# Substitutions in a nanobody against a YueH-like protein

The target is a YueH-like protein from Jeotgalicoccus. Its site is a helical surface where acidic side chains flank a hydrophobic patch.

Target sequence: MLTQTIKFNGTDCTAYTAKYEDTYIISIPELGFSMQMDSNQSDEEMTEELIMHLFTLLDEDESSYAAEVIQSAIKAEQGDNNGY

Starting nanobody: QVQLVESGGALVQPGGSLRLSCAASGFTFSKYIMRWYRQAPGKEREWVAAISTSGKTITYEDSVKGRFTISRDDARNTVYLQMNSLKPEDTAVYYCAALRIPFGDDYIRLGGELHWGQGTQVTVSS

Numbering is sequential along each chain and follows no antibody scheme. At the start, the binder's CDR1, CDR2 and framework cover target Ile51, Met52, Phe55 and Thr56, while CDR3 reaches target Glu44, Glu48 and Asp61. All structures and changes in binding here are predictions, not measurements. Each trial makes substitutions in the parent, the best binder so far.

## Trial 1: S52A, S54R, G111M

Binder Ser52 rests on target Glu48 and Met52, Ser54 grazes Glu48, and Gly111 has no lasting contact. The substituted form is predicted to grip the target about as tightly, so the parent stays. Ala52 keeps the same neighbours, Arg54 forms a salt bridge with target Glu45, Met111 meets target Asp61 and Ser64, and binder Lys56 hydrogen-bonds to target Gln41. The cost of ordering these flexible side chains may cancel their benefit.

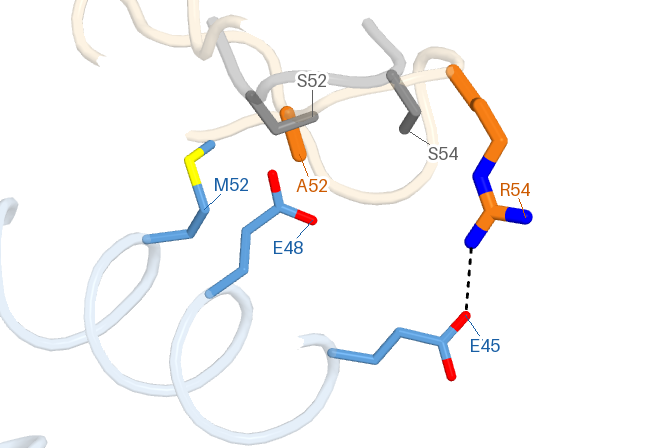
S52A and S54R with target Glu45, Glu48 and Met52, showing old side chains in gray, new ones in orange and target residues in blue. Dashes in these pictures mark polar contacts in a single prediction; the description keeps to bonds found in a majority of the models.

## Trial 2: I33V

Binder Ile33, in CDR1, lies against target Glu48, Ile51 and Met52. With I33V in the binder, predicted affinity falls. No reliable pose emerges, but valine is one carbon smaller and may leave a gap over the hydrophobic patch.

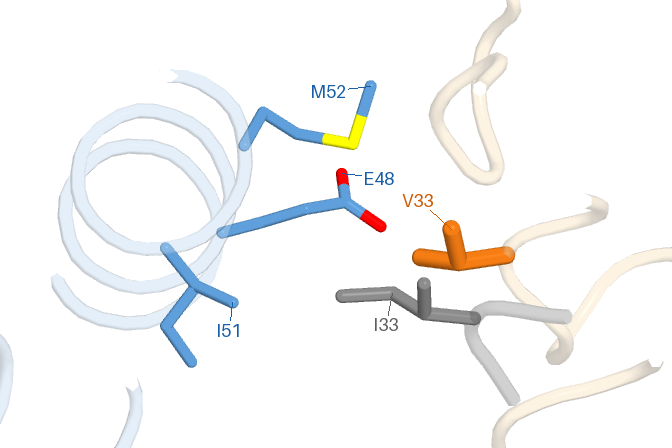
I33V with target Glu48, Ile51 and Met52.

## Trial 3: T59M, G112F

Binder Thr59, in CDR2, touches target Met52 and Thr56, while Gly112, in CDR3, has no steady partner. Owing to this pair, the modelled complex strengthens, and the variant becomes the parent. Met59 additionally reaches target His53, Phe112 lies on target Glu60 and Ser64, and binder Thr57 gains a hydrogen bond to target Glu49. Both larger side chains probably bury more surface, though this trial cannot divide the credit.

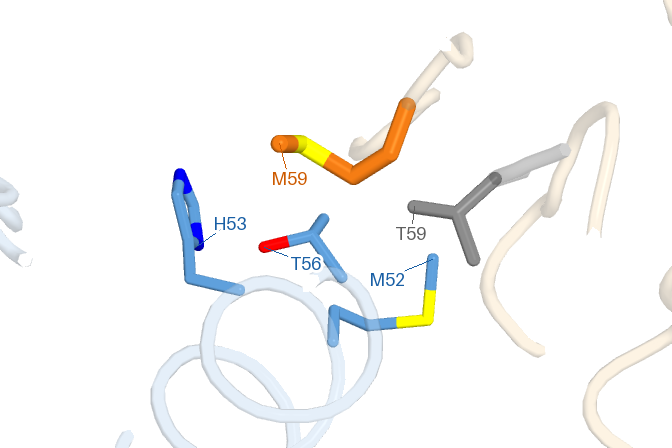
T59M with target Met52, His53 and Thr56.

## Trial 4: A50Y, F103R

Binder Ala50 brushes target Met52, and Phe103 rests on target Glu44. In terms of predicted binding, the pair is a large step backward from the parent. The pose is uncertain: tyrosine may crowd the interface, or arginine may replace the ring's packing poorly.

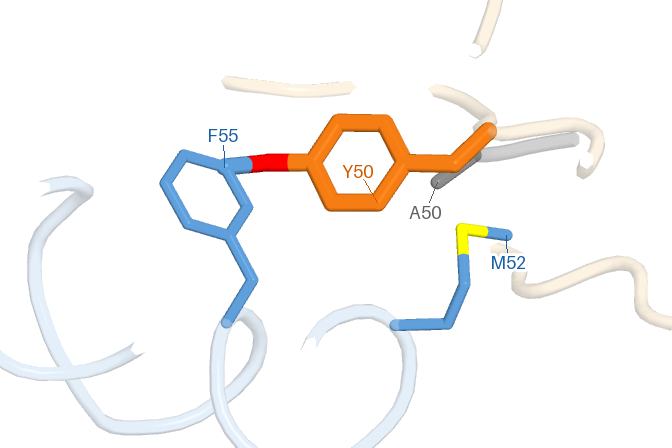
A50Y with target Met52 and Phe55.

## Trial 5: T53D, I101L, F112L

Binder Thr53 hydrogen-bonds to target Glu48 through both backbone and side chain. Ile101 touches target Glu48 and Ile51, and Phe112 touches target Glu60 and Ser64. Against the parent, the computed outcome is strongly negative for binding. No dependable pose results. Repulsion between Asp53 and target Glu48 is plausible, but either leucine could also contribute.

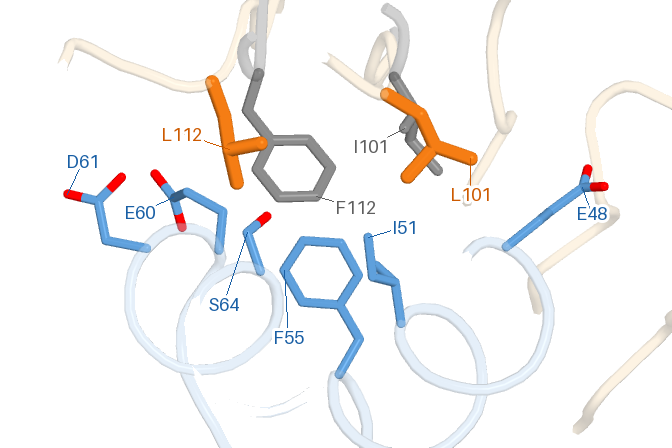
F112L and I101L with target Glu48, Ile51, Phe55, Glu60, Asp61 and Ser64.

## Trial 6: M59T

Binder Met59, which spans target Met52, His53 and Thr56, reverts to threonine. The M59T form is predicted to grip less tightly. Thr59 hydrogen-bonds to the backbone of target Met52, which apparently does not repay the lost packing.

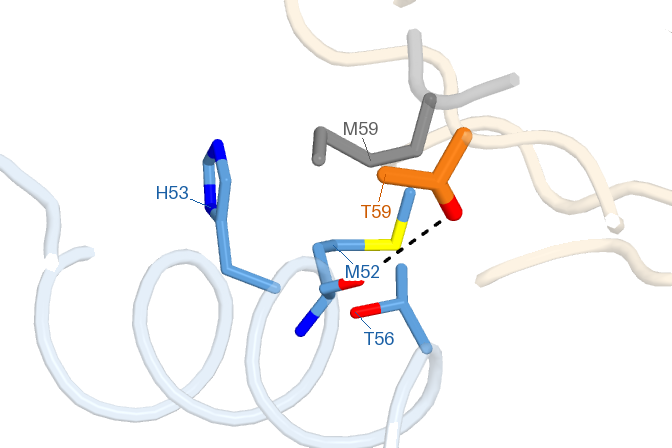
M59T with target Met52, His53 and Thr56.

## Trial 7: I33Y

In this parent, binder Ile33 sits against target Glu48 and Met52. When I33Y goes in, expected affinity falls sharply. The variant cannot be placed with confidence, but the ring is probably too bulky for this space.

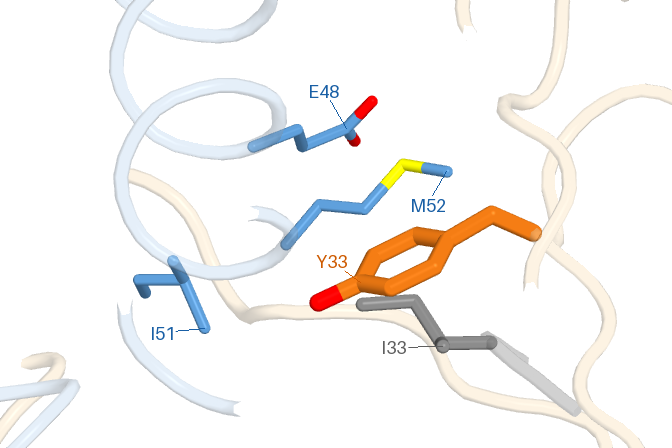
I33Y with target Glu48, Ile51 and Met52.

## Trial 8: T53F, K56H, D105K

Binder Thr53 hydrogen-bonds to target Glu48, Lys56 skims target Glu45, and Asp105 makes no persistent contact. With these substitutions, the modelled complex weakens greatly. Its geometry is unresolved. Loss of the threonine hydroxyl is a reasonable suspect, although it is not tested alone.

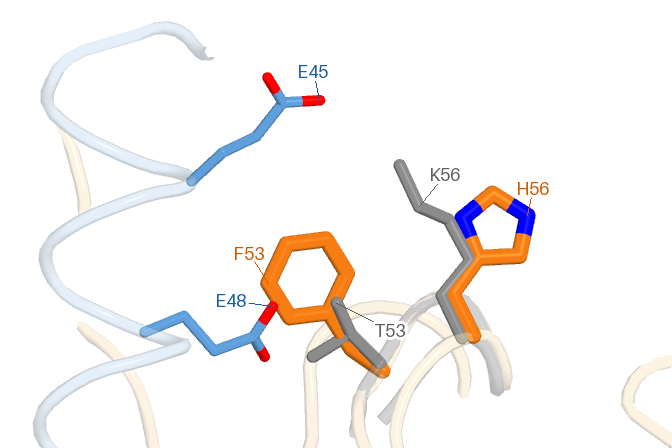
T53F and K56H, laid onto the earlier design's pose, with target Glu45 and Glu48.

## Trial 9: A50W

Binder Ala50, in CDR2, only just reaches target Met52. For predicted binding, A50W is a major step backward. There is no trustworthy pose, but together with the variant containing A50Y, this suggests that the position has no room for an aromatic ring.

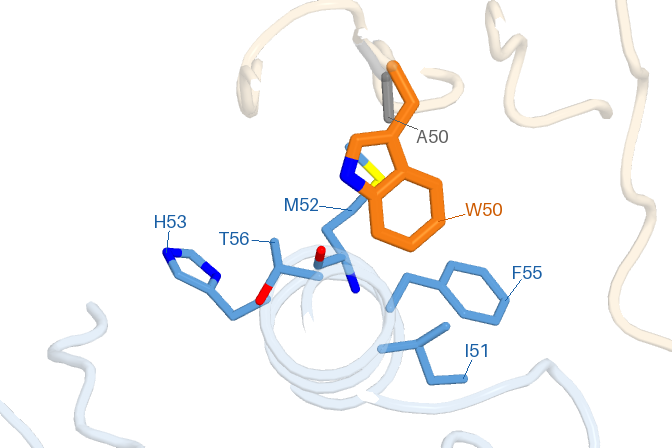
A50W, laid onto the earlier design's pose, with target Ile51, Met52, His53, Phe55 and Thr56.

## Trial 10: Y107G

Binder Tyr107, in CDR3, has no stable contact with the target. The computed outcome is positive for binding, and Y107G is carried forward. Gly107 has no steady partner either, but binder Arg109 now leans on target Ser64. The effect seems indirect, perhaps because glycine lets the loop settle differently.

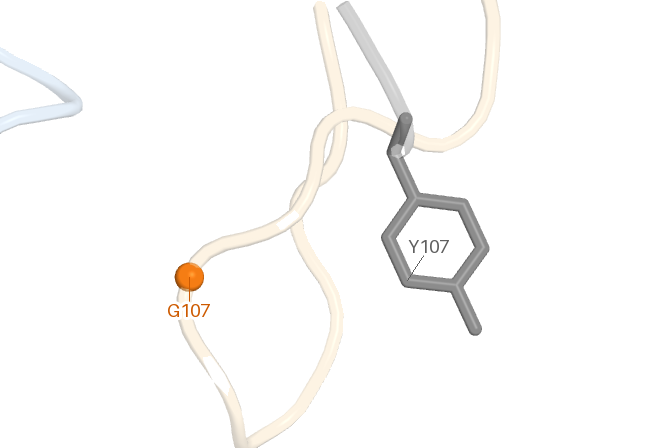
Y107G, with the old binder laid onto the new pose and no target residue close enough to draw.

## Trial 11: M59T

In the new parent, binder Met59 still covers target Met52, His53 and Thr56. The M59T form is predicted to hold the target less tightly. Thr59 keeps only target Thr56. Binder Tyr37 and Trp47 lose target Phe55 as Leu99 picks it up, and Arg109 leaves target Ser64. Methionine's reach may help seat the wider interface.

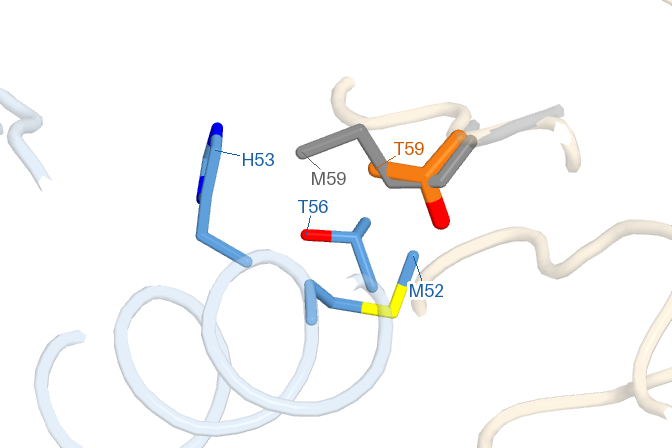
M59T with target Met52, His53 and Thr56.

## Trial 12: F112G

Binder Phe112 now rests on target Asp61. When glycine returns, predicted affinity falls. Gly112 makes no steady contact, and binder Arg109 loses target Ser64 and its salt bridge to target Glu68, although Ile108 gains target Thr47 and Glu68. The ring likely both packs and positions CDR3, so each substitution from trial 3 appears to matter.

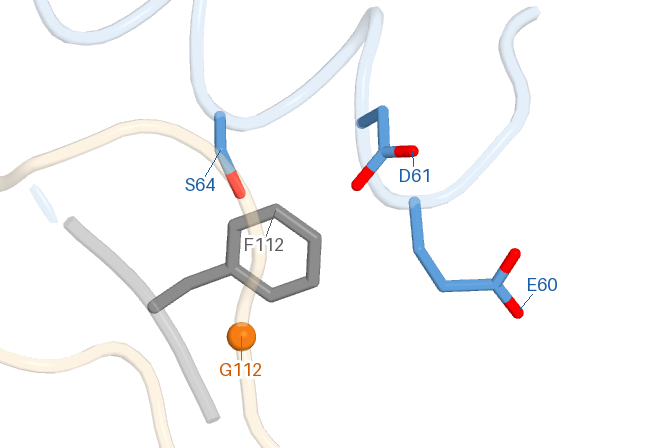
F112G with target Glu60, Asp61 and Ser64.

## Trial 13: R35M, L99F, L110I

Binder Arg35 lies on target Phe55 and forms a salt bridge with target Glu60. Leu99 grazes target Ile51, and Leu110 has no regular contact. Owing to these substitutions, the modelled complex strengthens, and all three enter the parent.

Met35 keeps target Phe55 without the salt bridge, while binder Tyr37 loses its Phe55 contact. Phe99 spreads across target Ile51, Phe55 and Glu60, and Ile110 remains unengaged. Better hydrophobic coverage may outweigh the lost charge pair, but no substitution is isolated.

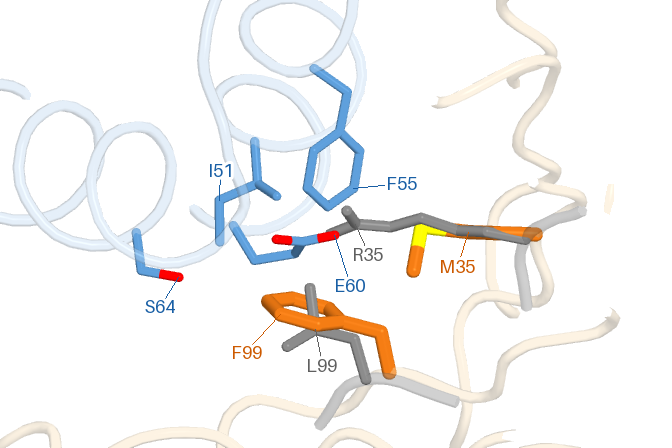
L99F and R35M with target Ile51, Phe55, Glu60 and Ser64.

## Trial 14: I33H

Binder Ile33 still contacts target Glu48 and Met52. In terms of predicted binding, I33H is a step backward. His33 keeps both neighbours and hydrogen-bonds to Glu48, but the pose shifts. Binder Phe99 gains target Met52 and Ile101 gains target Glu48, while Tyr37 loses target Glu60 and Trp47 loses target Phe55. Isoleucine's shape seems to fit better than a smaller side chain or a ring.

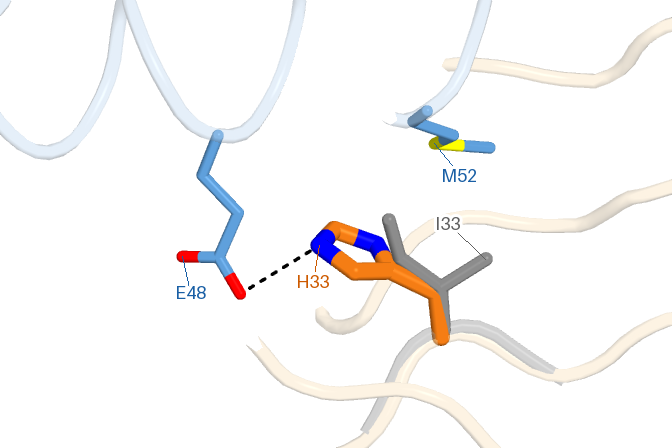
I33H, with the old binder laid onto the new pose, beside target Glu48 and Met52.

## Trial 15: R109N

Binder Arg109 lies along target Ser64 and Glu68, forming a salt bridge with the latter. Computed against the parent, R109N is positive for binding and is kept. Asn109 touches target Thr47 and Glu68 and hydrogen-bonds to the backbone of Ser64. The backbone of binder Asp106 now hydrogen-bonds to target Lys75, Ile101 meets target Glu48, and Ile108 meets target Glu68. The shorter side chain may let CDR3 lie closer.

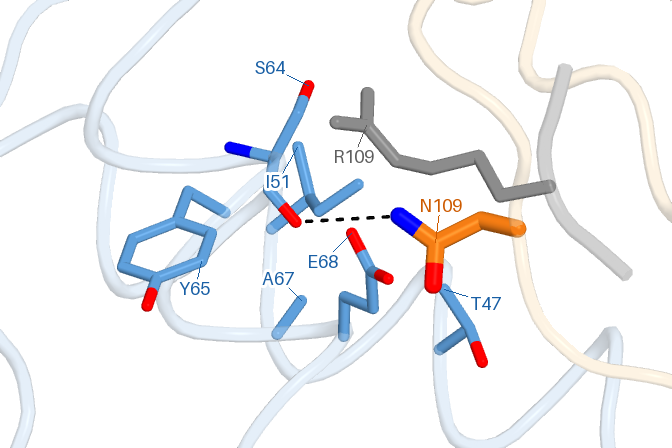
R109N with target Thr47, Ile51, Ser64, Tyr65, Ala67 and Glu68.

## Trial 16: L114F

Binder Leu114, late in CDR3, sits against target Glu60. The L114F form is predicted to grip far less tightly. Phe114 keeps that contact, but binder Ile101 loses target Glu48, and Ile108 loses target Glu68 and Gln71. The ring may distort the loop from its base.

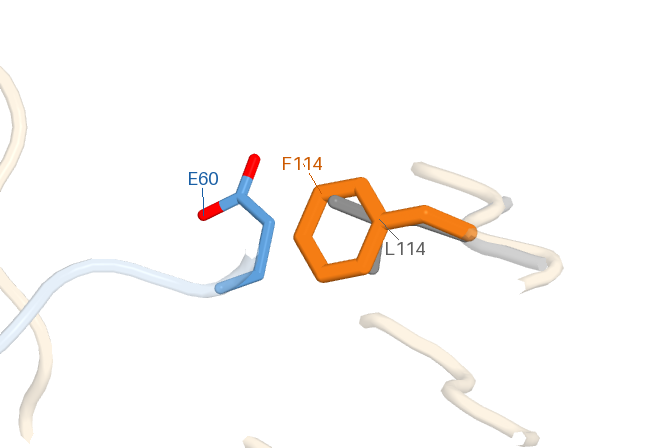
L114F with target Glu60.

## Trial 17: T53H, I108D

Binder Thr53 hydrogen-bonds to target Glu48, while Ile108 nestles among target Glu68, Gln71, Ser72 and Lys75. With both substitutions in place, expected affinity falls. His53 preserves the Glu48 bonds, but Asp108 disengages. Binder Asp106 loses target Lys75, and Phe103 and Asn109 lose target Thr47. The contacts point to Asp108, possibly repelled by target Glu68, without clearing His53.

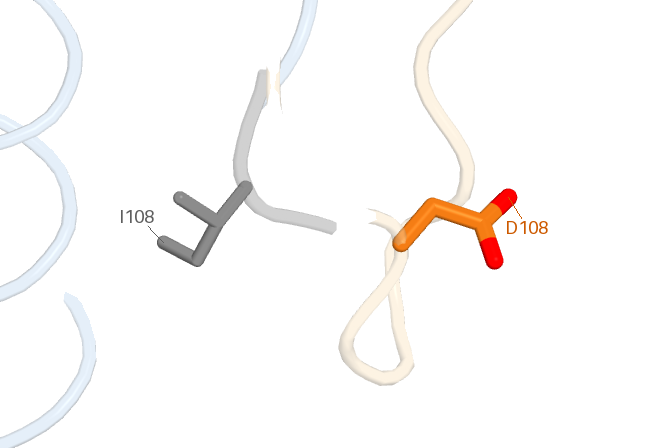
I108D, with the old binder laid onto the new pose and no target residue close enough to draw.

## The resulting design

The best design comes from trial 15 and carries R35M, T59M, L99F, Y107G, R109N, L110I and G112F. It is predicted to bind far better than the start, with a confidently modelled interface.

Final sequence: QVQLVESGGALVQPGGSLRLSCAASGFTFSKYIMMWYRQAPGKEREWVAAISTSGKTIMYEDSVKGRFTISRDDARNTVYLQMNSLKPEDTAVYYCAAFRIPFGDDGINIGFELHWGQGTQVTVSS

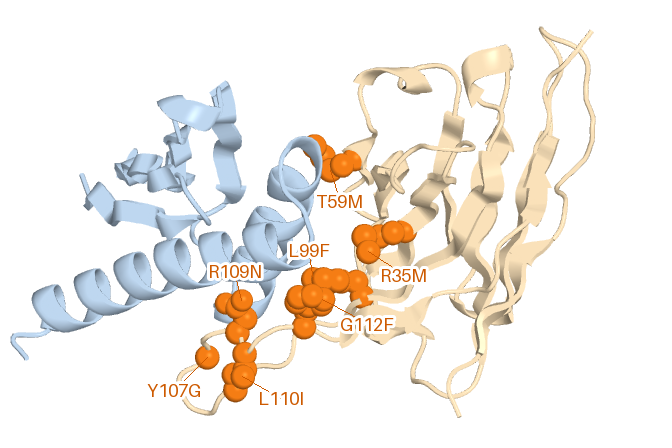
The final complex, with the target pale blue, the binder pale orange and side chains that differ from the start as orange spheres.

## What this target wants

The predictions favor closely fitted hydrophobic cover over target Ile51, Met52, Phe55 and Thr56. On the binder, that means isoleucine at 33, a small residue at 50 and a long methionine at 59, alongside Trp47 and the jointly introduced Met35 and Phe99. Around this patch, neutral hydrogen-bond donors suit the acids: binder Thr53, Thr57 and Tyr37 meet target Glu48, Glu49 and Glu60, respectively.

In CDR3, the predictions favor glycine at 107, a short amide at 109, an aromatic ring at 112, leucine at 114 and probably a hydrophobic residue at 108. They disfavor rings at binder positions 33, 50 and 114, smaller side chains at 33, 59 and 112 and, less certainly, acids at 53 and 108. Although the site is acidic, salt bridges are a poor guide to predicted binding, which seems to depend more on shape and on how CDR3 is seated.